Target, an antibiotic biosynthesis monooxygenase from an Actinomycetota bacterium: MAYFVFVRFKVRPGTINSFLPELEKAAKSTRTEVGCLQYEYAIDAADENAVILFEKYVDLAAFEVHRSMDYLKSFRSAVSELFDGEPLIIRGAQ

Starting binder, a 126-residue nanobody: QVQLVESGGGLVQPGGSLRLSCAASGSISSLSERGWYRQAPGKQRELVAHIFNPDRIYYADSVKGRFTISRDNAKNTVYLQMNSLKPEDTAVYYCNEEKIRMAGNFIIGTWGDDSWGQGTQVTVSS

Backbone model:
Amino acid sequence: MAYFVFVRFKVRPGTINSFLPELEKAAKSTRTEVGCLQYEYAIDAADENAVILFEKYVDLAAFEVHRSMDYLKSFRSAVSELFDGEPLIIRGAQ
Amino acid sequence: QVQLVESGGGLVQPGGSLRLSCAASGSISSLSERGWYRQAPGKQRELVAHIFNPDRIYYADSVKGRFTISRDNAKNTVYLQMNSLKPEDTAVYYCNEEKIRMAGNFIIGTWGDDSWGQGTQVTVSS
Repeated sequence: MAYFVFVRFKVRPGTINSFLPELEKAAKSTRTEVGCLQYEYAIDAADENAVILFEKYVDLAAFEVHRSMDYLKSFRSAVSELFDGEPLIIRGAQ
Repeated sequence: QVQLVESGGGLVQPGGSLRLSCAASGSISSLSERGWYRQAPGKQRELVAHIFNPDRIYYADSVKGRFTISRDNAKNTVYLQMNSLKPEDTAVYYCNEEKIRMAGNFIIGTWGDDSWGQGTQVTVSS
């Protein structure tokens, strides 16, 4: 069963240009994972300080491999101070 | 923050059984998914089992039918009963707690690190 993840990041005004390069680094690494089928993000059409992210993995095990990667730990470390509230994270399988 | 302590690991022969325990203390919530992960030398950590409530349990394919996860909310403790153990089950086993909510079939998770125990060694060897 494919595993889906949706994330909405909200960042403090003036920090989007610090956030997006870090997200792109994480995205490039994530797309190299054999179990990652999609990893796409965009600025929220309704909020210039929000970024929506869609992820798709072959299954839950593949998502758990993704969650264990050091580059995600690095990403979290680099961007956590930029957030305006905690990100929304919704995930599950079909 | 939650503090998690694993116990019950050890050396066992193939076909044997062990029961792991994970006691939680600190800022404990019943709105949490509790789980067991394992990591063998040179391998990525993998999810073994997790439980939110008796109707919401996951097992990795490699352990289905052999392992049983259970949860005692009164003791804030999660158990992993491991039967028919194989050499391939040799690893450090970590317990985990993630605060979540359910939205239908989806999990609403939290950003940041889950709570993790220190690990307990399980060795299956003749």

The site comprised a target strand around Ile89 and Arg91, a largely hydrophobic pocket beside it, and a helix bearing Leu60, Glu64 and Arg67. The binder's CDR3 ran along the strand and reached the pocket, while its framework and CDR2 met the helix. Numbering is sequential along each chain and follows no antibody scheme. Nothing here was measured; all structures and outcomes were computed.

## Mutant 1: I107P

The I107P variant was predicted to lose much of the affinity of the starting design, the first baseline. Binder Ile107, in CDR3, had rested against target Arg91 and shared a backbone hydrogen bond with it. The mutant could not be placed reliably, plausibly because proline lacks an amide hydrogen and suits strand pairing poorly.

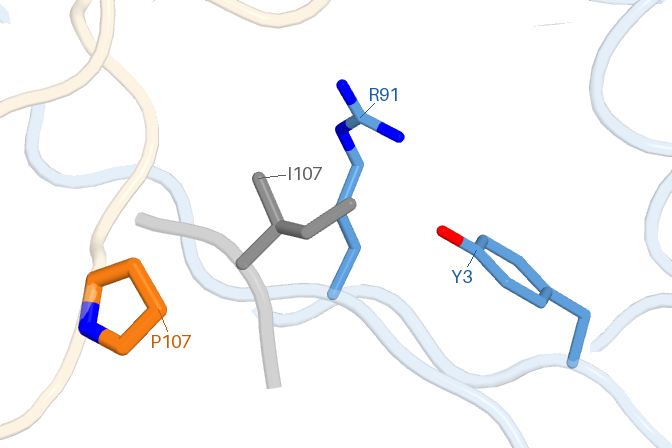
I107P overlaid on the baseline pose near target Tyr3 and Arg91, with the old side chain gray, the new one orange and target residues blue. Dashes in these pictures mark polar contacts in a single prediction; the text goes by what most predictions agree on, which may be fewer bonds.

## Mutant 2: Y58G

Modeling suggested that, upon Y58G, affinity fell far below the baseline. Binder Tyr58, in CDR2, had covered target Leu60. Glycine offers no side chain to shield that hydrophobic residue, which may explain why no dependable complex emerged.

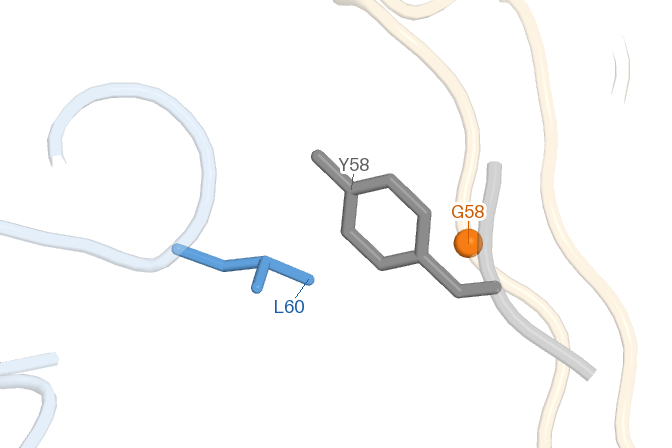
Y58G beside target Leu60.

## Mutant 3: F106W

Computed against the baseline, F106W was positive for binding. Binder Phe106, in CDR3, had lain against target Ile90, Arg91 and Gly92; tryptophan kept these contacts and reached target Phe4, probably burying more nonpolar surface. Meanwhile, binder Asp113 lost its salt bridge to target Arg76 and approached the like-charged Glu86. F106W was carried forward.

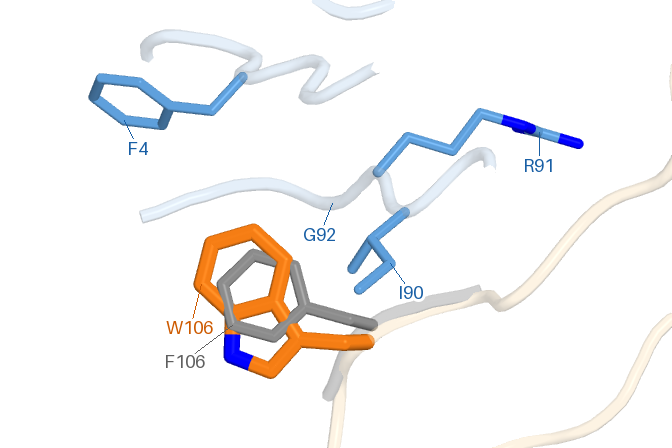
F106W with target Phe4, Ile90, Arg91 and Gly92.

## Mutant 4: I28T+W106L

For I28T+W106L, the prediction was greatly reduced binding. Binder position 28, in CDR1, made no persistent contact before or after. Leu106 touched only target Ile90, giving up Phe4, Arg91 and Gly92, although binder Asp113 returned from target Glu86 to its bridge with Arg76. The smaller footprint was the likelier cause, but neither change was tested alone.

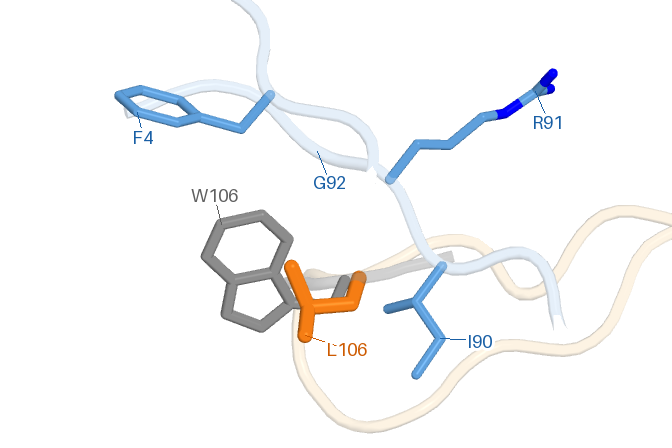
W106L with target Phe4, Ile90, Arg91 and Gly92.

## Mutant 5: Y58R+E98R

With Y58R+E98R, the binder was expected to grip the target far worse. In the baseline, binder Tyr58 covered target Leu60, and Glu98 of CDR3 formed salt bridges with target Arg67 and Arg91. The mutant had no reliable placement. Charge repulsion and lost hydrophobic contact could both have contributed.

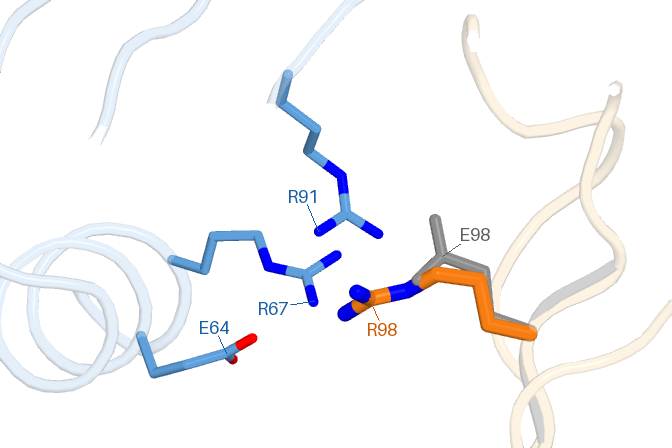
E98R overlaid on the baseline pose near target Glu64, Arg67 and Arg91.

## Mutant 6: W111Q

The W111Q variant suffered a large loss of predicted affinity. Binder Trp111, in CDR3, had occupied the pocket formed by target Phe9, Phe75, Arg76, Phe83, Pro87 and Ile89. Smaller, polar glutamine reached only Ile89. New contacts of binder Trp106 with target Phe6 and binder Ile108 with target Ile90 apparently could not offset the vacated pocket.

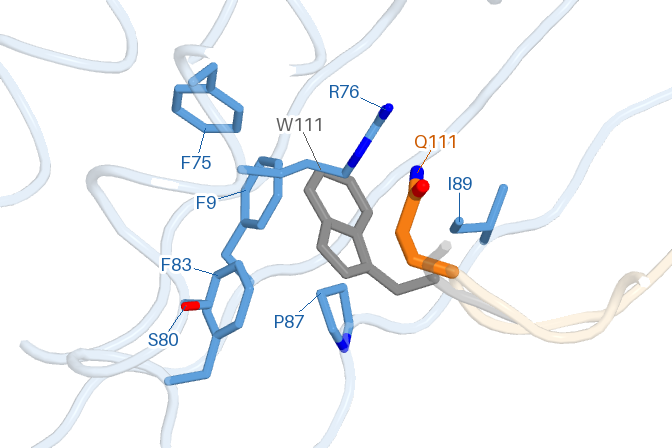
W111Q among target Phe9, Phe75, Arg76, Phe83, Pro87 and Ile89.

## Mutant 7: G109W+W111Y

Modeling suggested that G109W+W111Y cost the binder much of its affinity. Binder Gly109 had paired with the backbone of target Ile89, next to the pocket holding binder Trp111. No convincing complex was obtained, so crowding at 109 could not be distinguished from poorer filling at 111.

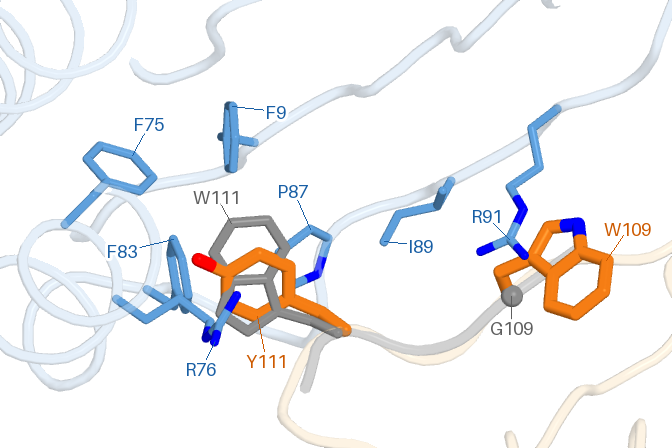
G109W+W111Y with target Phe9, Phe75, Phe83, Ile89 and Arg91.

## Mutant 8: Y58V

Computed against the baseline, Y58V was negative for binding. Valine only grazed target Leu60, which tyrosine had covered, although binder Glu33 gained a salt bridge to target Arg91. A short hydrophobic side chain seemed to replace the ring only in part.

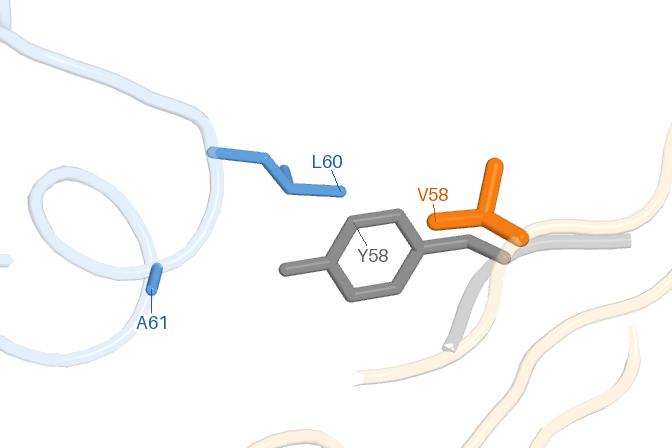
Y58V beside target Leu60 and Ala61.

## Mutant 9: I100Y+W106Y

For I100Y+W106Y, the prediction was sharply reduced binding. In CDR3, Ile100 had only brushed target Arg91, whereas Trp106 had spanned target Phe4 and Ile90 through Gly92. The mutant's position was uncertain; added bulk at 100, a smaller ring at 106, or both may have been responsible.

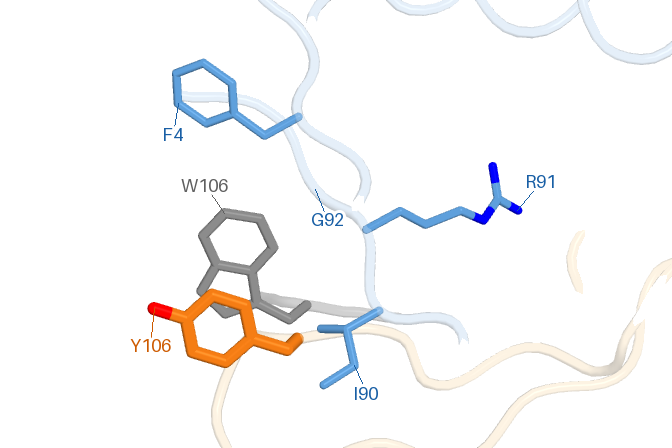
W106Y with target Phe4, Ile90, Arg91 and Gly92.

## Mutant 10: Y58R

With Y58R alone, the modeled grip was far worse than the baseline's. The binder no longer settled into a reliable pose, suggesting that a flexible, charged side chain was a poor substitute for the ring against target Leu60.

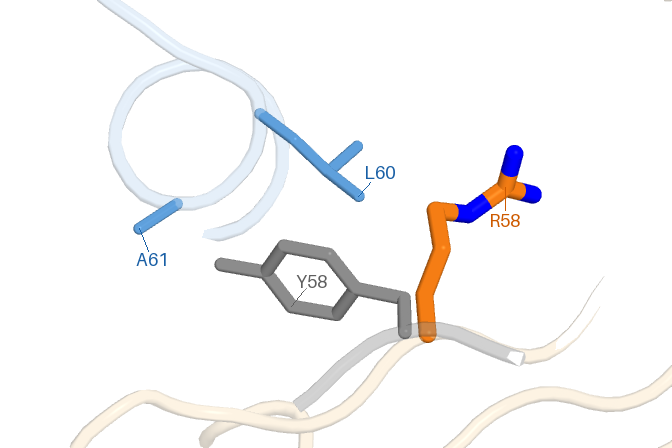
Y58R beside target Leu60 and Ala61.

## Mutant 11: E98Y

The E98Y variant was predicted to lose affinity steeply. Neutral tyrosine cannot reproduce the salt bridges from binder Glu98 to target Arg67 and Arg91, and no trustworthy complex emerged. These arginines probably needed a compensating negative charge.

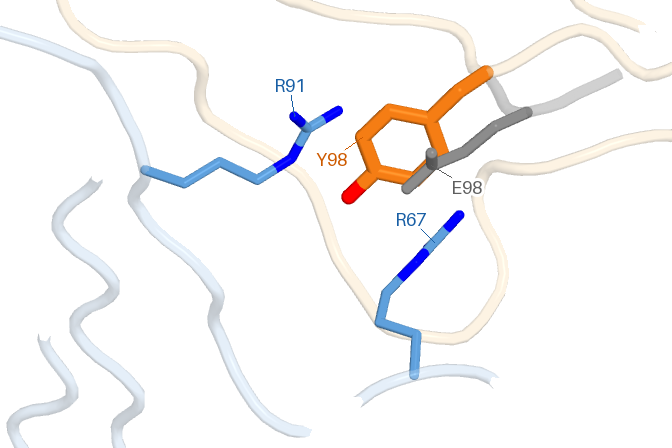
E98Y with target Arg67 and Arg91.

## Mutant 12: I107F

Modeling suggested that, upon I107F, the binder lost affinity. Phenylalanine preserved both the backbone bond and the packing with target Arg91. Binder Glu33, Ile108 and Trp111 even gained interactions with target Arg91, Ile90 and Pro87, respectively, and binder Asp113 moved away from target Glu86. The contacts did not explain the loss.

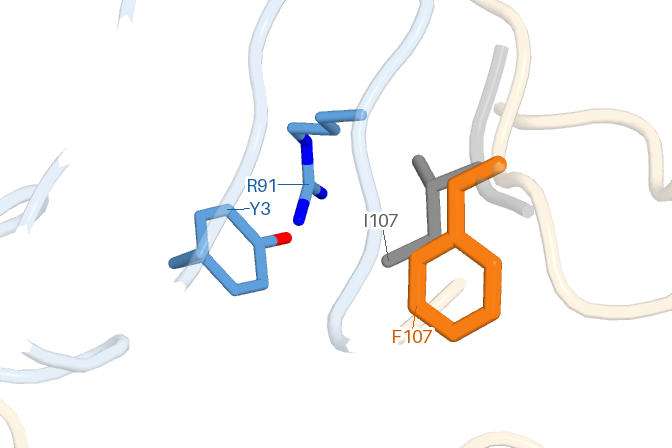
I107F near target Tyr3 and Arg91.

## Mutant 13: W106I

Computed against the baseline, W106I was strongly negative for binding. The binder could not be positioned with confidence. Isoleucine, like leucine, presumably lacked the broad face that tryptophan laid across target Phe4 and Ile90 through Gly92.

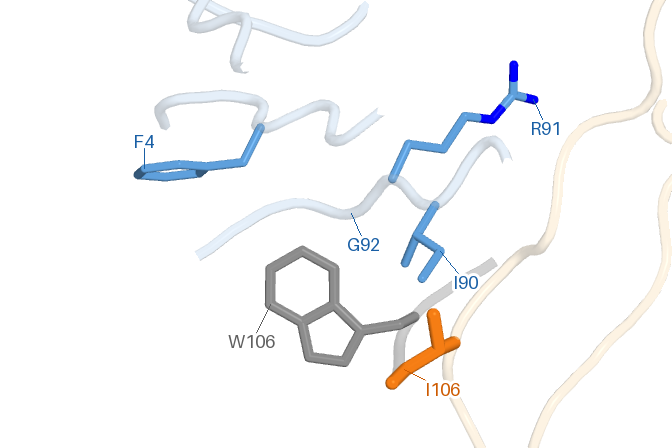
W106I with target Phe4, Ile90, Arg91 and Gly92.

## Mutant 14: N105D+G109S

For N105D+G109S, the prediction was enhanced binding. Binder position 105, in CDR3, still had no lasting contact, and Ser109 kept glycine's backbone bond to target Ile89. Binder Glu33 gained a salt bridge to target Arg91 and binder Thr110 met target Pro87, while binder Asp114 lost its bridge to target Arg67. The loop may have settled more favorably, though neither change could be credited alone. Both entered the baseline.

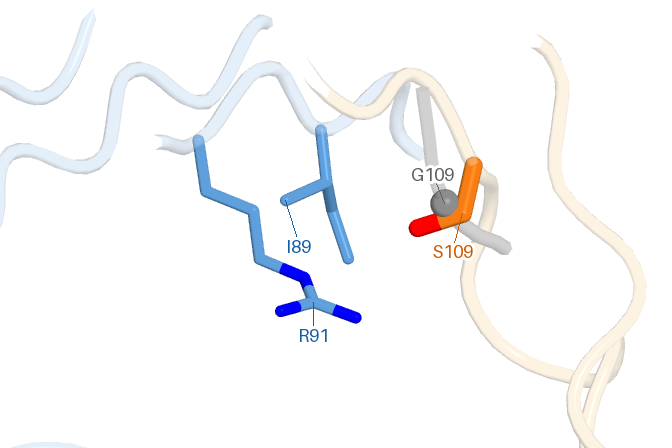
G109S with target Ile89 and Arg91.

## Mutant 15: F52I+D114I

With F52I+D114I, the binder was expected to grip the target better. Binder position 52, in CDR2, had no stable contact in either form. Binder Asp114 was by now unpaired, and its replacement lightly touched target Arg67; binder Gln44 lost a hydrogen bond to target Ser68. These small shifts left the gain unexplained. Both changes were kept.

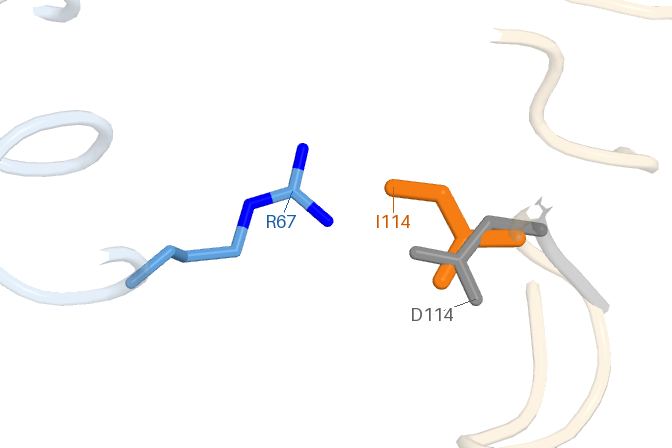
D114I beside target Arg67.

## Mutant 16: E33I

The E33I variant gained predicted affinity. This CDR1 change traded a salt bridge to target Arg91 for a glancing contact. Binder Thr110 gained a hydrogen bond to the backbone of target Pro87, while binder Ile108 left target Ile90. Because binder Glu98 already paired with that arginine, a second carboxylate may not have repaid the cost of shedding its water. E33I joined the baseline.

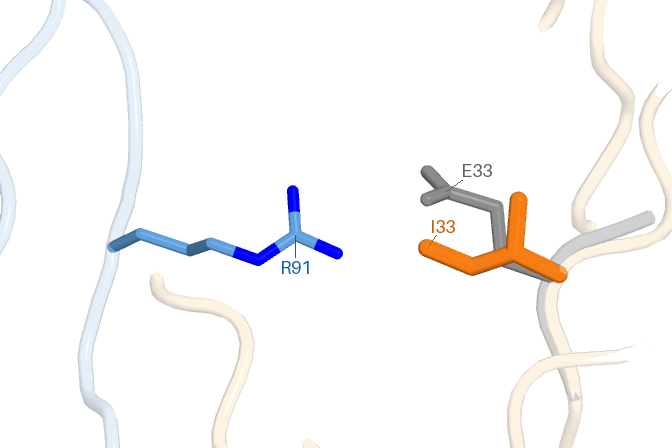
E33I beside target Arg91.

## Mutant 17: S109D+T110V

Modeling suggested that S109D+T110V lowered affinity. Binder Asp109 kept the backbone bond to target Ile89, packed against Ile89 and Arg91, and formed a salt bridge with the latter. However, binder Val110 lost threonine's hydrogen bonds to target Glu86 and the Pro87 backbone, and binder Trp111 exchanged target Phe9 and Phe75 for Glu86. These losses probably outweighed the new bridge, though the changes were not separated.

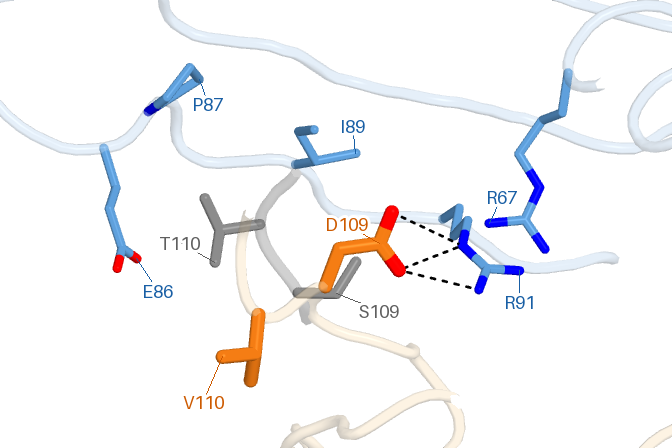
S109D+T110V with target Arg67, Glu86, Pro87, Ile89 and Arg91.

## Final design and preferences of the site

The best design was mutant 16, carrying E33I+F52I+N105D+F106W+G109S+D114I, and it was predicted to bind far better than the starting nanobody.

Final sequence: QVQLVESGGGLVQPGGSLRLSCAASGSISSLSIRGWYRQAPGKQRELVAHIINPDRIYYADSVKGRFTISRDNAKNTVYLQMNSLKPEDTAVYYCNEEKIRMAGDWIISTWGDISWGQGTQVTVSS

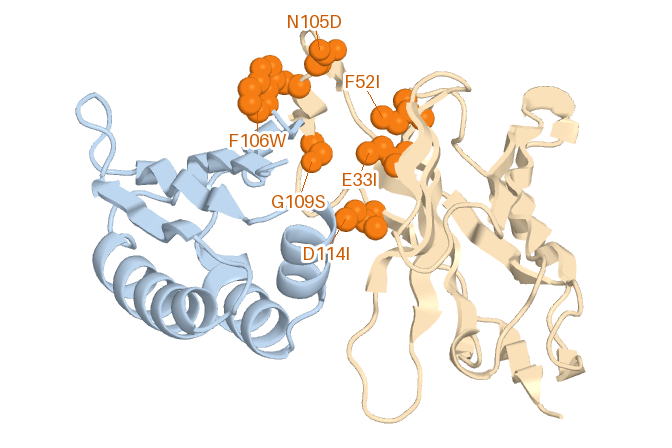
The final complex, with the target pale blue, the binder pale orange and side chains that differ from the start as orange spheres.

The predictions favored large aromatic side chains at three binder positions: Trp111 in the hydrophobic pocket, Trp106 across target Phe4 and Ile90 through Gly92, and Tyr58 over target Leu60. They also favored an acidic binder residue at 98, facing target Arg67 and Arg91, and backbone pairing of binder Ile107 and Ser109 with the target strand, probably helped by the hydrogen bonds of binder Thr110. Framework Tyr37, Gln44 and Leu47 met the target helix in the final model but were never varied.

The models disfavored shrinking the aromatic anchors, placing arginine at binder position 58, replacing Glu98, and putting proline or phenylalanine at 107. Extra salt bridges to target Arg91 were no reliable guide to predicted affinity, and at binder position 33 isoleucine was preferred to a glutamate that formed one.